# An antibody Fv against a GIY-YIG domain-containing protein

Target, a GIY-YIG domain-containing protein: MPARPTVYIMTNRPRGTLYVGVTGNLVRRVWEHRSHAMPGFTDRYNLEHLVWFEAHDRPGTAIQREKSLKRWRRQWKIELVEAHNPAWRDLWAQIAGP

Starting Fv: VH: QVQLQESGPGLVKPSETLSLTCTVSGFSLKDAQWHWVRQAPGKGLEWLGVIDYDGDTDYNTPFTSRLTISVDTSKNQFSLKLSSVTAADTAVYYCARSYNPYFDHWGQGTLVTVSS VL: EIVLTQSPDFQSVTPKEKVTITCRASQSVGNLLHWYQQKPDQSPKLLIKHASTLESGIPSRFSGSGSGTDFTLTINSLEAEDAATYYCQQTYIFPETFGQGTKLEIK

This is the structural model for those sequences.
């Protein structure tokens, strides 16, 4: 099954620090964030929890969606997450599989 | 009450730079995102670009080489410069605010005519 | 970029009738589709946000529906003051775009 381009949000706690990213392989990218394999924002703030994601048919669409979301005010991002994940559950188990 | 007011010259010569300022009252620039939209006579709305309080910008693709949006936080203003104008740039120019992802406040608009 | 196509471009309508304006997106925008009214010589005014939520102060004769790619603005009992051009806008992906407009004239 081909990996789909995906926009996602990482956090450290409910309503905590938010990071918006885009990737062609969600499982690998979230694993990299969780394991601190990459220097950068999520490493500096310990953003290990995947709290929202959205798959797209085309990489160009996903990239433009991420660009729009990055401009969203923090409260809009919180409302987006809470609309789909009100408990702020870490969604890692759902995407990683057995 | 939030008010946005465009100001600047109404007449600009071809090849020169169009320059406008939006003065914001009733809100700090810090609270929202600030847009420029234009409307050629008899035509529809065209989004030009956006700036936030920190000066971070994004421009619509046709304008990336000619458009500069800037912010002056001390005056609670943001500005537009569009270089190398032609008659096709004649339009009413609006500034607008987005606190949520839609434009909840608009300036009155100012007509800029590009003519010799 | 997402192209928004409105229908019709122009409509002449009688007061008190029901008017329907459509907006079709070239790809899904979820519910991030908004409607604006622009009366002659005025700036645009927000009517409907998030496809169906009426903005505060807008008369209840206006309503919006739809999601994904197909959206509708409805004016249930048209009044003379509703003579205007109506625009849809998407804010789902960059760049934000507007429909070409629908002009309503009233007799």
């Amino acid at each position: 099954m081909p990996a789909r381009p995906t926009v996602y949000i990482m956090t450290n706690r409910p309503r905590g620090t938010l990071y918006v990213g885009v990737t062609g392989n969600l499982v690998r990218r979230v694993w990299e964030h969780r394991s601190h394999a990459m220097p950068g924002f999520t490493d500096r703030y310990n953003l290990e929890h995947l709290v929202w994601f959205e798959a797209h048919d085309r990489p160009g669409t996903a990239i433009q969606r991420e660009k729009s979301l990055k401009r969203w005010r923090r409260q809009w991002k919180i409302e987006l997450v809470e609309a789909h994940n009100p408990a702020w559950r870490d969604l890692w188990a759902q995407i990683a599989g057995p | 009450q939030v008010q946005l007011q465009e100001s600047g010259p109404g007449l600009v010569k071809p090849s020169e730079t169009l320059s406008l300022t939006c003065t914001v009252s009733g809100f700090s620039l810090k609270d929202a995102q600030w847009h420029w939209v234009r409307q050629a006579p008899g035509k529809g709305l065209e989004w030009l670009g956006v700036i936030d309080y920190d000066g971070d910008t994004d421009y619509n693709t046709p304008f990336t080489s000619r458009l500069t949006i800037s912010v002056d936080t001390s005056k609670n203003q943001f500005s537009l410069k569009l270089s190398s104008v032609t008659a096709a740039d004649t339009a009413v120019y609006y500034c607008a605010r987005s606190y949520n992802p839609y434009f909840d406040h608009w300036g009155q608009g100012t007509l800029v005519t590009v003519s010799s | 970029e997402i192209v928004l196509t409105q229908s019709p471009d122009f409509q002449s309508v009688t007061p008190k009738e029901k008017v329907t304006i459509t907006c079709r997106a070239s790809q899904s925008v979820g519910n991030l589709l908004h409607w604006y009214q622009q009366k002659p010589d005025q700036s645009p005014k927000l009517l409907i946000k998030h496809a169906s939520t009426l903005e505060s102060g807008i008369p209840s004769r206006f309503s919006g529906s739809g999601s994904g790619t197909d959206f509708t603005l409805t004016i249930n009992s048209l009044e003379a003051e509703d003579a205007a051009t109506y625009y849809c806008q998407q804010t789902y992906i960059f760049p934000e775009t507007f429909g070409q407009g629908t002009k309503l004239e009233i007799k």

The site on the target comprises Thr61, Gln64, Arg65, Lys67, Ser68, Arg71 and Trp76 in helices, Glu54 on a strand, and His56, Trp72 and Arg73 in loops. It is largely basic, with two tryptophans offering nonpolar surface.

Binder residues are labelled heavy-chain or light-chain and numbered sequentially along each chain; unlabelled residues are the target's. The baseline is the best design so far. All structures and binding effects are model predictions, and experiments might show otherwise.

## 1. Heavy-chain aspartate 58 to threonine

Compared with the starting baseline, this substitution produces looser predicted binding. The aspartate lies against Lys67 and Arg71 and forms salt bridges with both, whereas the mutant cannot be placed reliably. A neutral threonine probably cannot replace that charge pairing.

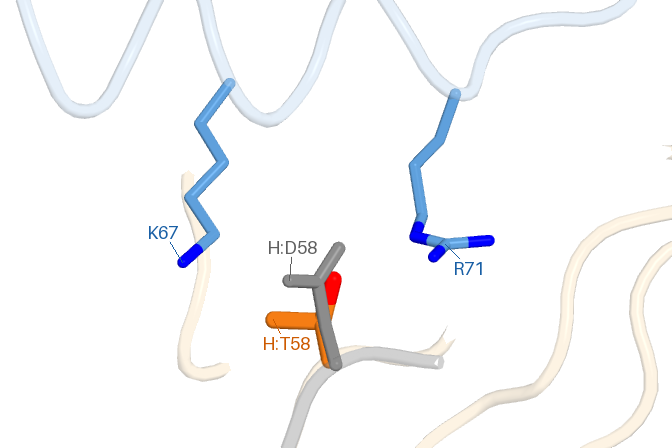
Heavy-chain aspartate 58 (gray) to threonine (orange), overlaid on the earlier pose, with target Lys67 and Arg71 in blue. Only one of the repeated predictions is pictured each time, with dashes for its possible hydrogen bonds; the text counts only contacts that most of the models share.

## 2. Heavy-chain aspartate 58 to glutamate and tyrosine 99 to phenylalanine; light-chain phenylalanine 94 to tyrosine

Modeling suggests that these substitutions greatly loosen binding, leaving no dependable pose. Glutamate retains the charge but extends it farther, and heavy-chain Phe99 lacks the hydroxyl that could hydrogen-bond to Arg73. The light-chain ring that rested on Lys67 gains a hydroxyl. Each change is conservative, and none can be blamed alone.

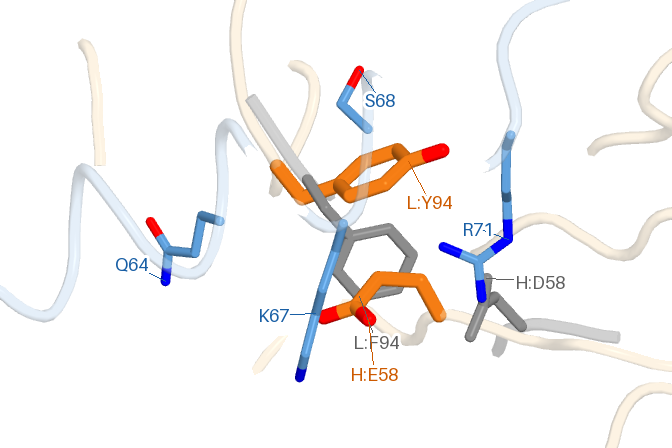
Light-chain phenylalanine 94 to tyrosine and heavy-chain aspartate 58 to glutamate, with target Gln64, Lys67, Ser68 and Arg71.

## 3. Heavy-chain threonine 57 to glutamine, aspartate 58 to phenylalanine and asparagine 100 to aspartate

Following these substitutions, predicted binding is sharply reduced and the pose is uncertain. In the baseline, the threonine's backbone hydrogen-bonds to Arg71 and the asparagine grazes Trp76. Losing the carboxylate beside Lys67 and Arg71 plausibly contributes, as in mutant 1.

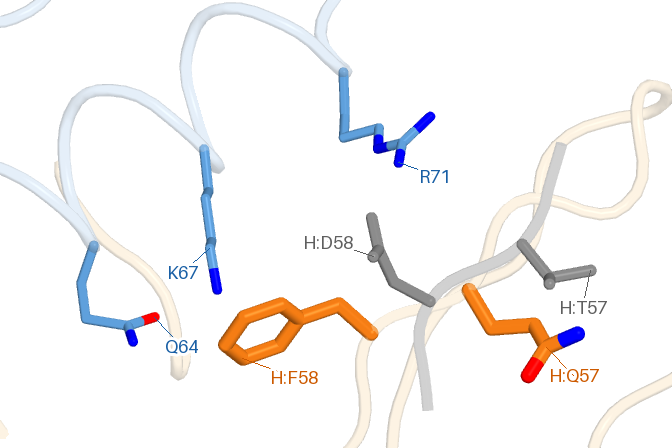
Heavy-chain aspartate 58 to phenylalanine and threonine 57 to glutamine, with target Gln64, Lys67 and Arg71.

## 4. Heavy-chain glutamine 33 to tryptophan and threonine 57 to tryptophan; light-chain threonine 91 to leucine

These changes are predicted to make the Fv bind far worse. Both original heavy-chain residues hydrogen-bond to Arg71, while light-chain Thr91 brushes Ser68 and Trp72. All the replacements are larger, so crowding is possible, but there is no trustworthy pose to confirm it.

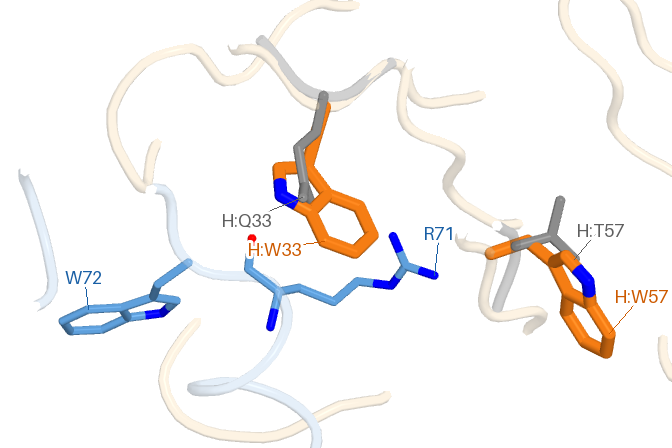
Heavy-chain glutamine 33 to tryptophan and threonine 57 to tryptophan, overlaid on the earlier pose, with target Arg71 and Trp72.

## 5. Heavy-chain valine 50 to aspartate and serine 98 to phenylalanine; light-chain tyrosine 92 to leucine

This mutant is expected to bind much more loosely than the baseline, and its placement is unresolved. The valine lies against Arg71, and the serine has no steady partner. The tyrosine hydrogen-bonds to Glu54 and spreads over Glu54, His56 and Arg65. Leucine has neither ring nor hydroxyl, which may explain part of the loss.

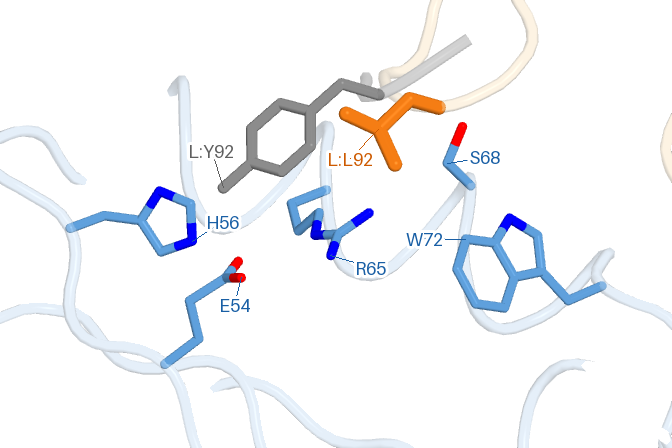
Light-chain tyrosine 92 to leucine, with target Glu54, His56, Arg65, Ser68 and Trp72.

## 6. Heavy-chain aspartate 31 to leucine and aspartate 58 to glycine; light-chain tyrosine 92 to methionine

The combination produces far looser predicted binding, without a reliable pose. Heavy-chain Asp31 only skims Arg73, so the likelier costs are the carboxylate facing Lys67 and Arg71 and the hydroxyl facing Glu54. The starting design remains the baseline.

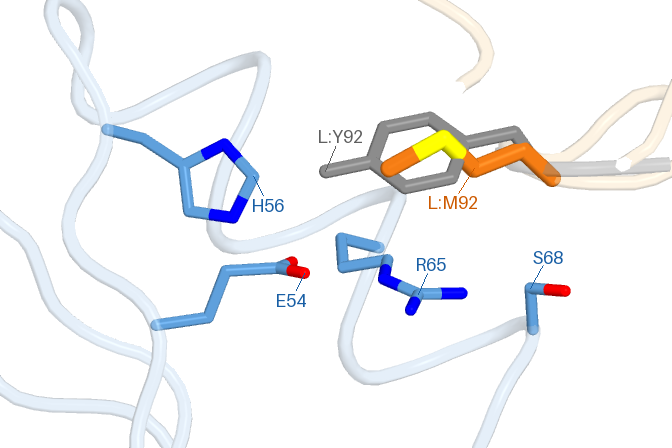
Light-chain tyrosine 92 to methionine, overlaid on the earlier pose, with target Glu54, His56, Arg65 and Ser68.

## 7. Light-chain isoleucine 93 to glycine

The modeled complex suggests that this substitution tightens binding, and it is carried forward. Isoleucine presses on Gln64 and Arg65, which glycine hardly reaches. Its CDR-L3 neighbours, however, gain backbone hydrogen bonds: light-chain Tyr92 to Ser68 and light-chain Phe94 to Gln64.

In exchange, light-chain Tyr92 loses its Glu54 packing and its backbone bond to Arg65, and heavy-chain Thr57 loses its bond to Arg71. Removing the side chain may let the loop's backbone fit the target helix better.

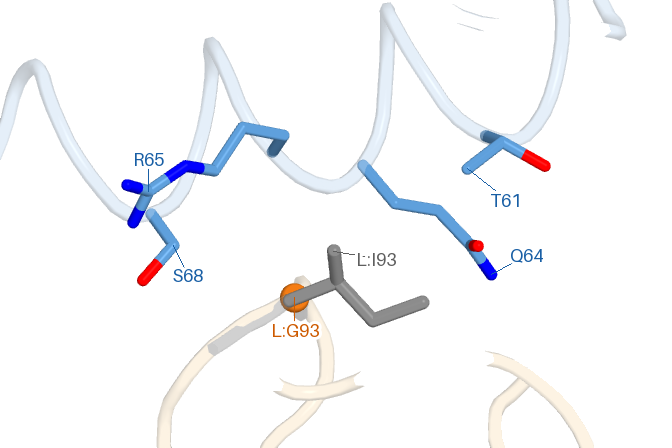
Light-chain isoleucine 93 to glycine, with target Thr61, Gln64, Arg65 and Ser68.

## 8. Heavy-chain serine 98 to alanine

Following this substitution, predicted binding is essentially unaltered, and the baseline stands. Serine has no steady contact, and alanine merely grazes Trp76. Shifts elsewhere appear to cancel: for example, heavy-chain Gln33 gains packing on Trp76 while heavy-chain Pro101 loses it on Trp72.

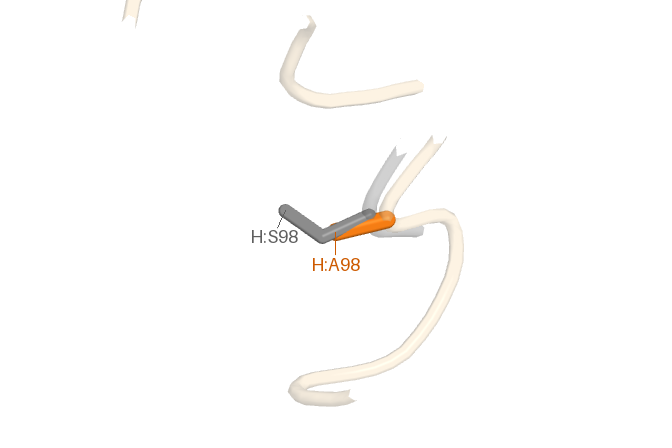
Heavy-chain serine 98 to alanine, with no target residue close enough to draw.

## 9. Heavy-chain threonine 57 to glutamine and proline 101 to tryptophan; light-chain tyrosine 92 to aspartate

These substitutions make the Fv bind far worse in the model, which finds no convincing pose. The threonine has little contact with Arg71 here, but the proline nestles against Trp72 and Trp76, where an indole may not fit. Aspartate also replaces the hydrogen-bond partner of Glu54 with a potentially repulsive charge.

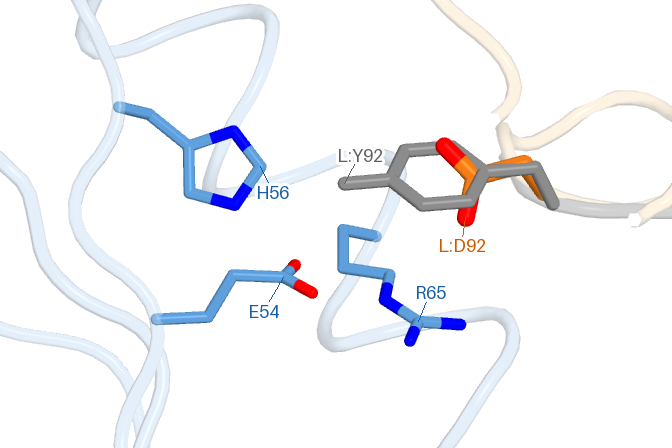
Light-chain tyrosine 92 to aspartate, overlaid on the earlier pose, with target Glu54, His56 and Arg65.

## 10. Heavy-chain tyrosine 99 to threonine and asparagine 100 to glycine; light-chain leucine 32 to valine

This mutant is expected to bind much more tightly and becomes the baseline. Where the tyrosine engaged Arg73, threonine makes a backbone hydrogen bond to Trp76. Glycine, like asparagine, only brushes Trp76. Valine keeps the leucine's contact with Trp72 but gives up Trp76.

Heavy-chain Gln33 now lies against Arg73 and Trp76 and shifts its Arg71 hydrogen bond to that residue's backbone, while heavy-chain Asp56 loses a backbone bond to Arg71. The smaller side chains may together allow a closer fit around the tryptophans, though their individual shares are unknown.

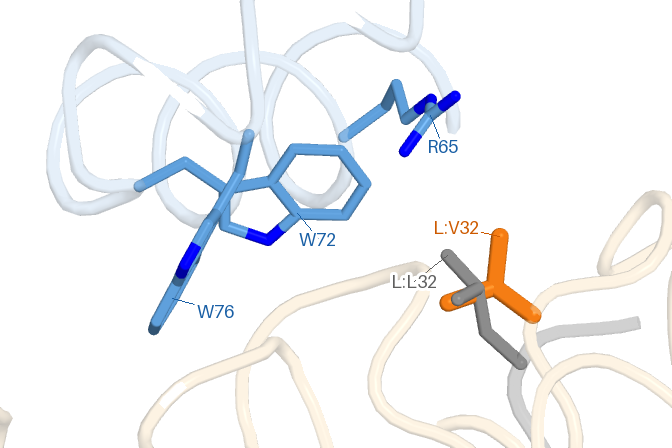
Light-chain leucine 32 to valine, with target Arg65, Trp72 and Trp76.

## 11. Heavy-chain threonine 99 to isoleucine and glycine 100 to lysine; light-chain glutamine 27 to aspartate

Against the new baseline, these changes produce far looser predicted binding. Lysine rests on Trp76 and pairs with Glu79, and aspartate trades the glutamine's Thr61 contact for a salt bridge to Arg58. Yet isoleucine loses the backbone bond to Trp76, and heavy-chain Gln33 no longer lies against Arg73 or Trp76. The added salt bridges apparently cannot offset the disturbed fit.

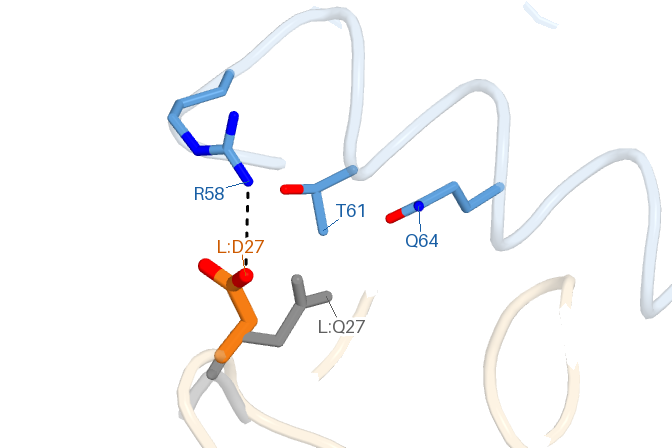
Light-chain glutamine 27 to aspartate, with target Arg58, Thr61 and Gln64.

## 12. Heavy-chain lysine 30 to arginine and glycine 100 to asparagine; light-chain valine 32 to leucine

The modeled complex suggests that this set greatly loosens binding. Asparagine gains a hydrogen bond and packing with Trp76, and leucine keeps Trp72, but arginine loses the lysine's backbone bond to Arg73. Heavy-chain Gln33 again loses its packing on Arg73 and Trp76, as light-chain Tyr92 does on Glu54. Restoring bulk removed in mutant 10 may be partly responsible.

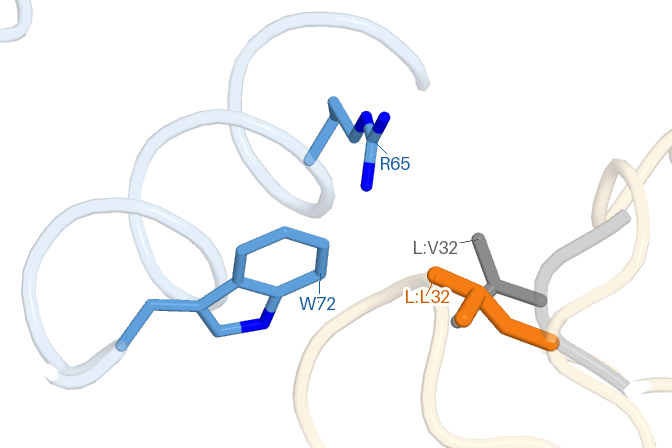
Light-chain valine 32 to leucine, with target Arg65 and Trp72.

## 13. Heavy-chain glycine 100 to valine

Following this single substitution, predicted binding is sharply reduced. Valine makes only glancing contact with Trp72, Arg73 and Trp76. Some contacts with Lys67 and Arg71 are gained, but heavy-chain Asp52 loses its Arg71 salt bridge and heavy-chain Gln33 its packing on Arg73 and Trp76. This CDR-H3 position seems to need glycine's small size or backbone freedom.

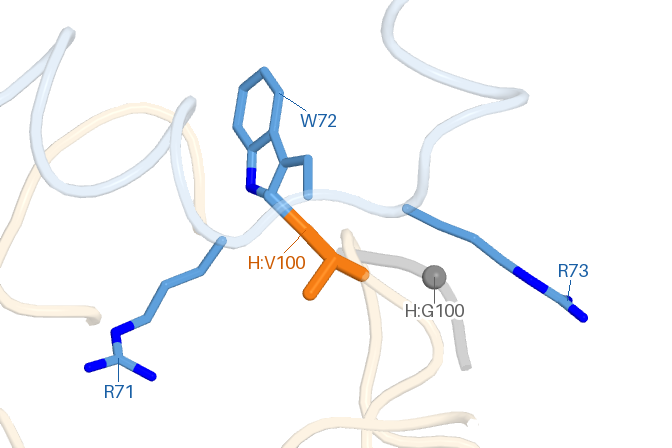
Heavy-chain glycine 100 to valine, with the old binder overlaid on the new pose beside target Arg71, Trp72 and Arg73.

## 14. Light-chain glycine 93 to isoleucine

This reversal is predicted to make the Fv bind far worse. Isoleucine regains its packing against Gln64, but light-chain Phe94 loses its backbone hydrogen bonds to that residue, and heavy-chain Gln33 loses its Arg73 packing. As mutant 7 implies, a bulky side chain here probably obstructs more valuable backbone contacts.

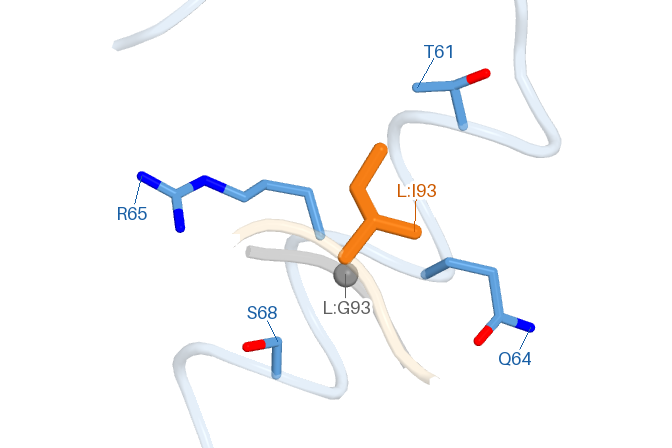
Light-chain glycine 93 to isoleucine, with target Thr61, Gln64, Arg65 and Ser68.

## 15. Heavy-chain aspartate 52 to leucine

This mutant is expected to bind more loosely than the baseline. Nonpolar contact replaces a salt bridge to Arg71, which also loses its bridge to heavy-chain Asp56 and its hydrogen bond to heavy-chain Thr57. A new pairing between Arg71 and light-chain Glu96 apparently does not compensate for the disrupted acidic cluster in CDR-H2.

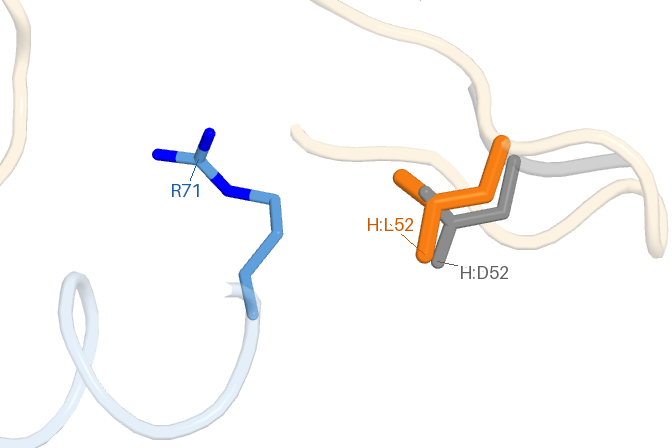
Heavy-chain aspartate 52 to leucine, with target Arg71.

## 16. Heavy-chain serine 98 to phenylalanine; light-chain valine 32 to isoleucine and phenylalanine 94 to tryptophan

Compared with the baseline, still mutant 10, these substitutions produce far looser predicted binding. Tryptophan preserves the contacts with Gln64 and Lys67, and the new phenylalanine leans on Trp76, but isoleucine loses Trp72. Heavy-chain Thr99 also loses its bond to Trp76, and heavy-chain Gln33 its Arg73 packing. Added bulk near the target's tryptophans is a plausible cause.

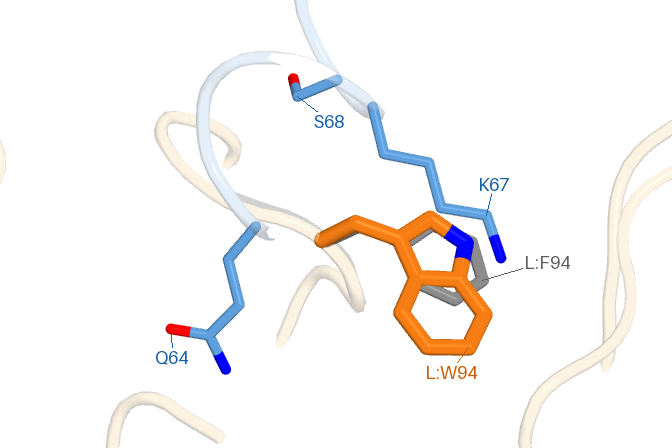
Light-chain phenylalanine 94 to tryptophan, with target Gln64, Lys67 and Ser68.

## 17. Heavy-chain threonine 57 to alanine and serine 98 to alanine; light-chain glutamine 27 to histidine

The modeled complex suggests that these substitutions tighten binding, and all are kept. Histidine rests on Thr61 as glutamine did, and heavy-chain Ala98 grazes Trp76 as serine did. The backbone bond to Arg71 passes from heavy-chain position 57 to heavy-chain Asp56. These modest shifts do not clearly explain the gain.

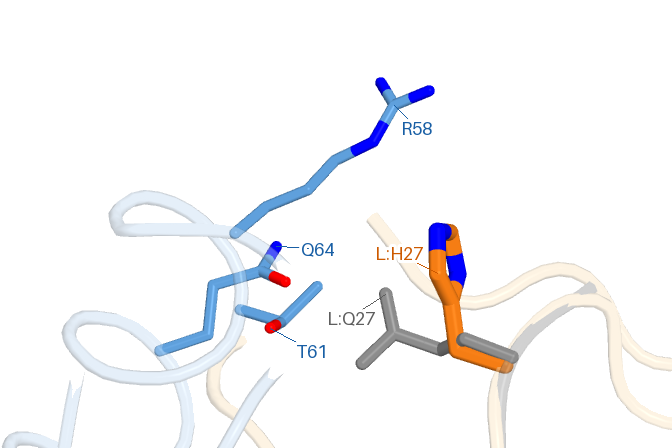
Light-chain glutamine 27 to histidine, with target Arg58, Thr61 and Gln64.

## The final design

Mutant 17 is the best overall, with predicted binding far better than the start and a confidently modeled interface. Its heavy chain carries threonine 57 to alanine, serine 98 to alanine, tyrosine 99 to threonine and asparagine 100 to glycine. Its light chain carries glutamine 27 to histidine, leucine 32 to valine and isoleucine 93 to glycine.

Final Fv: VH: QVQLQESGPGLVKPSETLSLTCTVSGFSLKDAQWHWVRQAPGKGLEWLGVIDYDGDADYNTPFTSRLTISVDTSKNQFSLKLSSVTAADTAVYYCARATGPYFDHWGQGTLVTVSS VL: EIVLTQSPDFQSVTPKEKVTITCRASHSVGNVLHWYQQKPDQSPKLLIKHASTLESGIPSRFSGSGSGTDFTLTINSLEAEDAATYYCQQTYGFPETFGQGTKLEIK

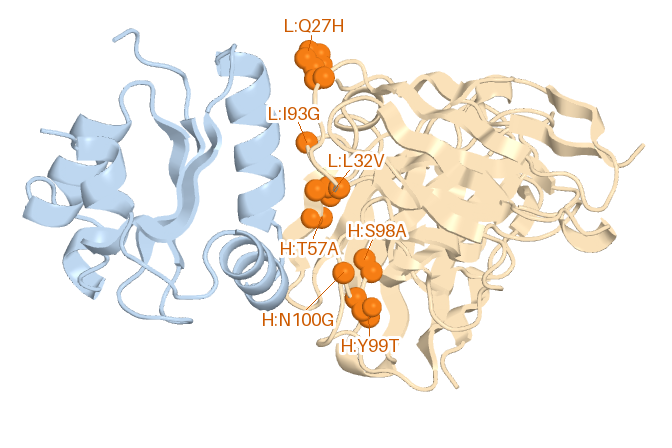
The final complex, with the target pale blue, the binder pale orange and side chains that differ from the start as orange spheres.

## What this target wants from a binder

The predictions favor acidic side chains around Arg71, supplied by heavy-chain Asp52, Asp56 and Asp58, with heavy-chain Val50 packed alongside. On the light chain, they favor Tyr92 against target Glu54, His56 and Arg65, and light-chain Phe94 against Lys67. Glycine between these two rings appears to help the backbone hydrogen-bond to Gln64 and Ser68.

Around Trp72, Arg73 and Trp76, they favor compact residues: heavy-chain Thr99, Gly100 and Pro101, and light-chain Val32, with heavy-chain Gln33 lying against Arg73 and Trp76. Of these, only the glycine is tested alone.

The clearest changes to avoid are neutralizing heavy-chain Asp52 or Asp58 and putting branched side chains at heavy-chain 100 or light-chain 93. Combined mutants also argue, less directly, against replacing light-chain Tyr92 or adding large rings to CDR-H3. In these models, an extra side-chain contact seldom repays disturbing the fit of its neighbours.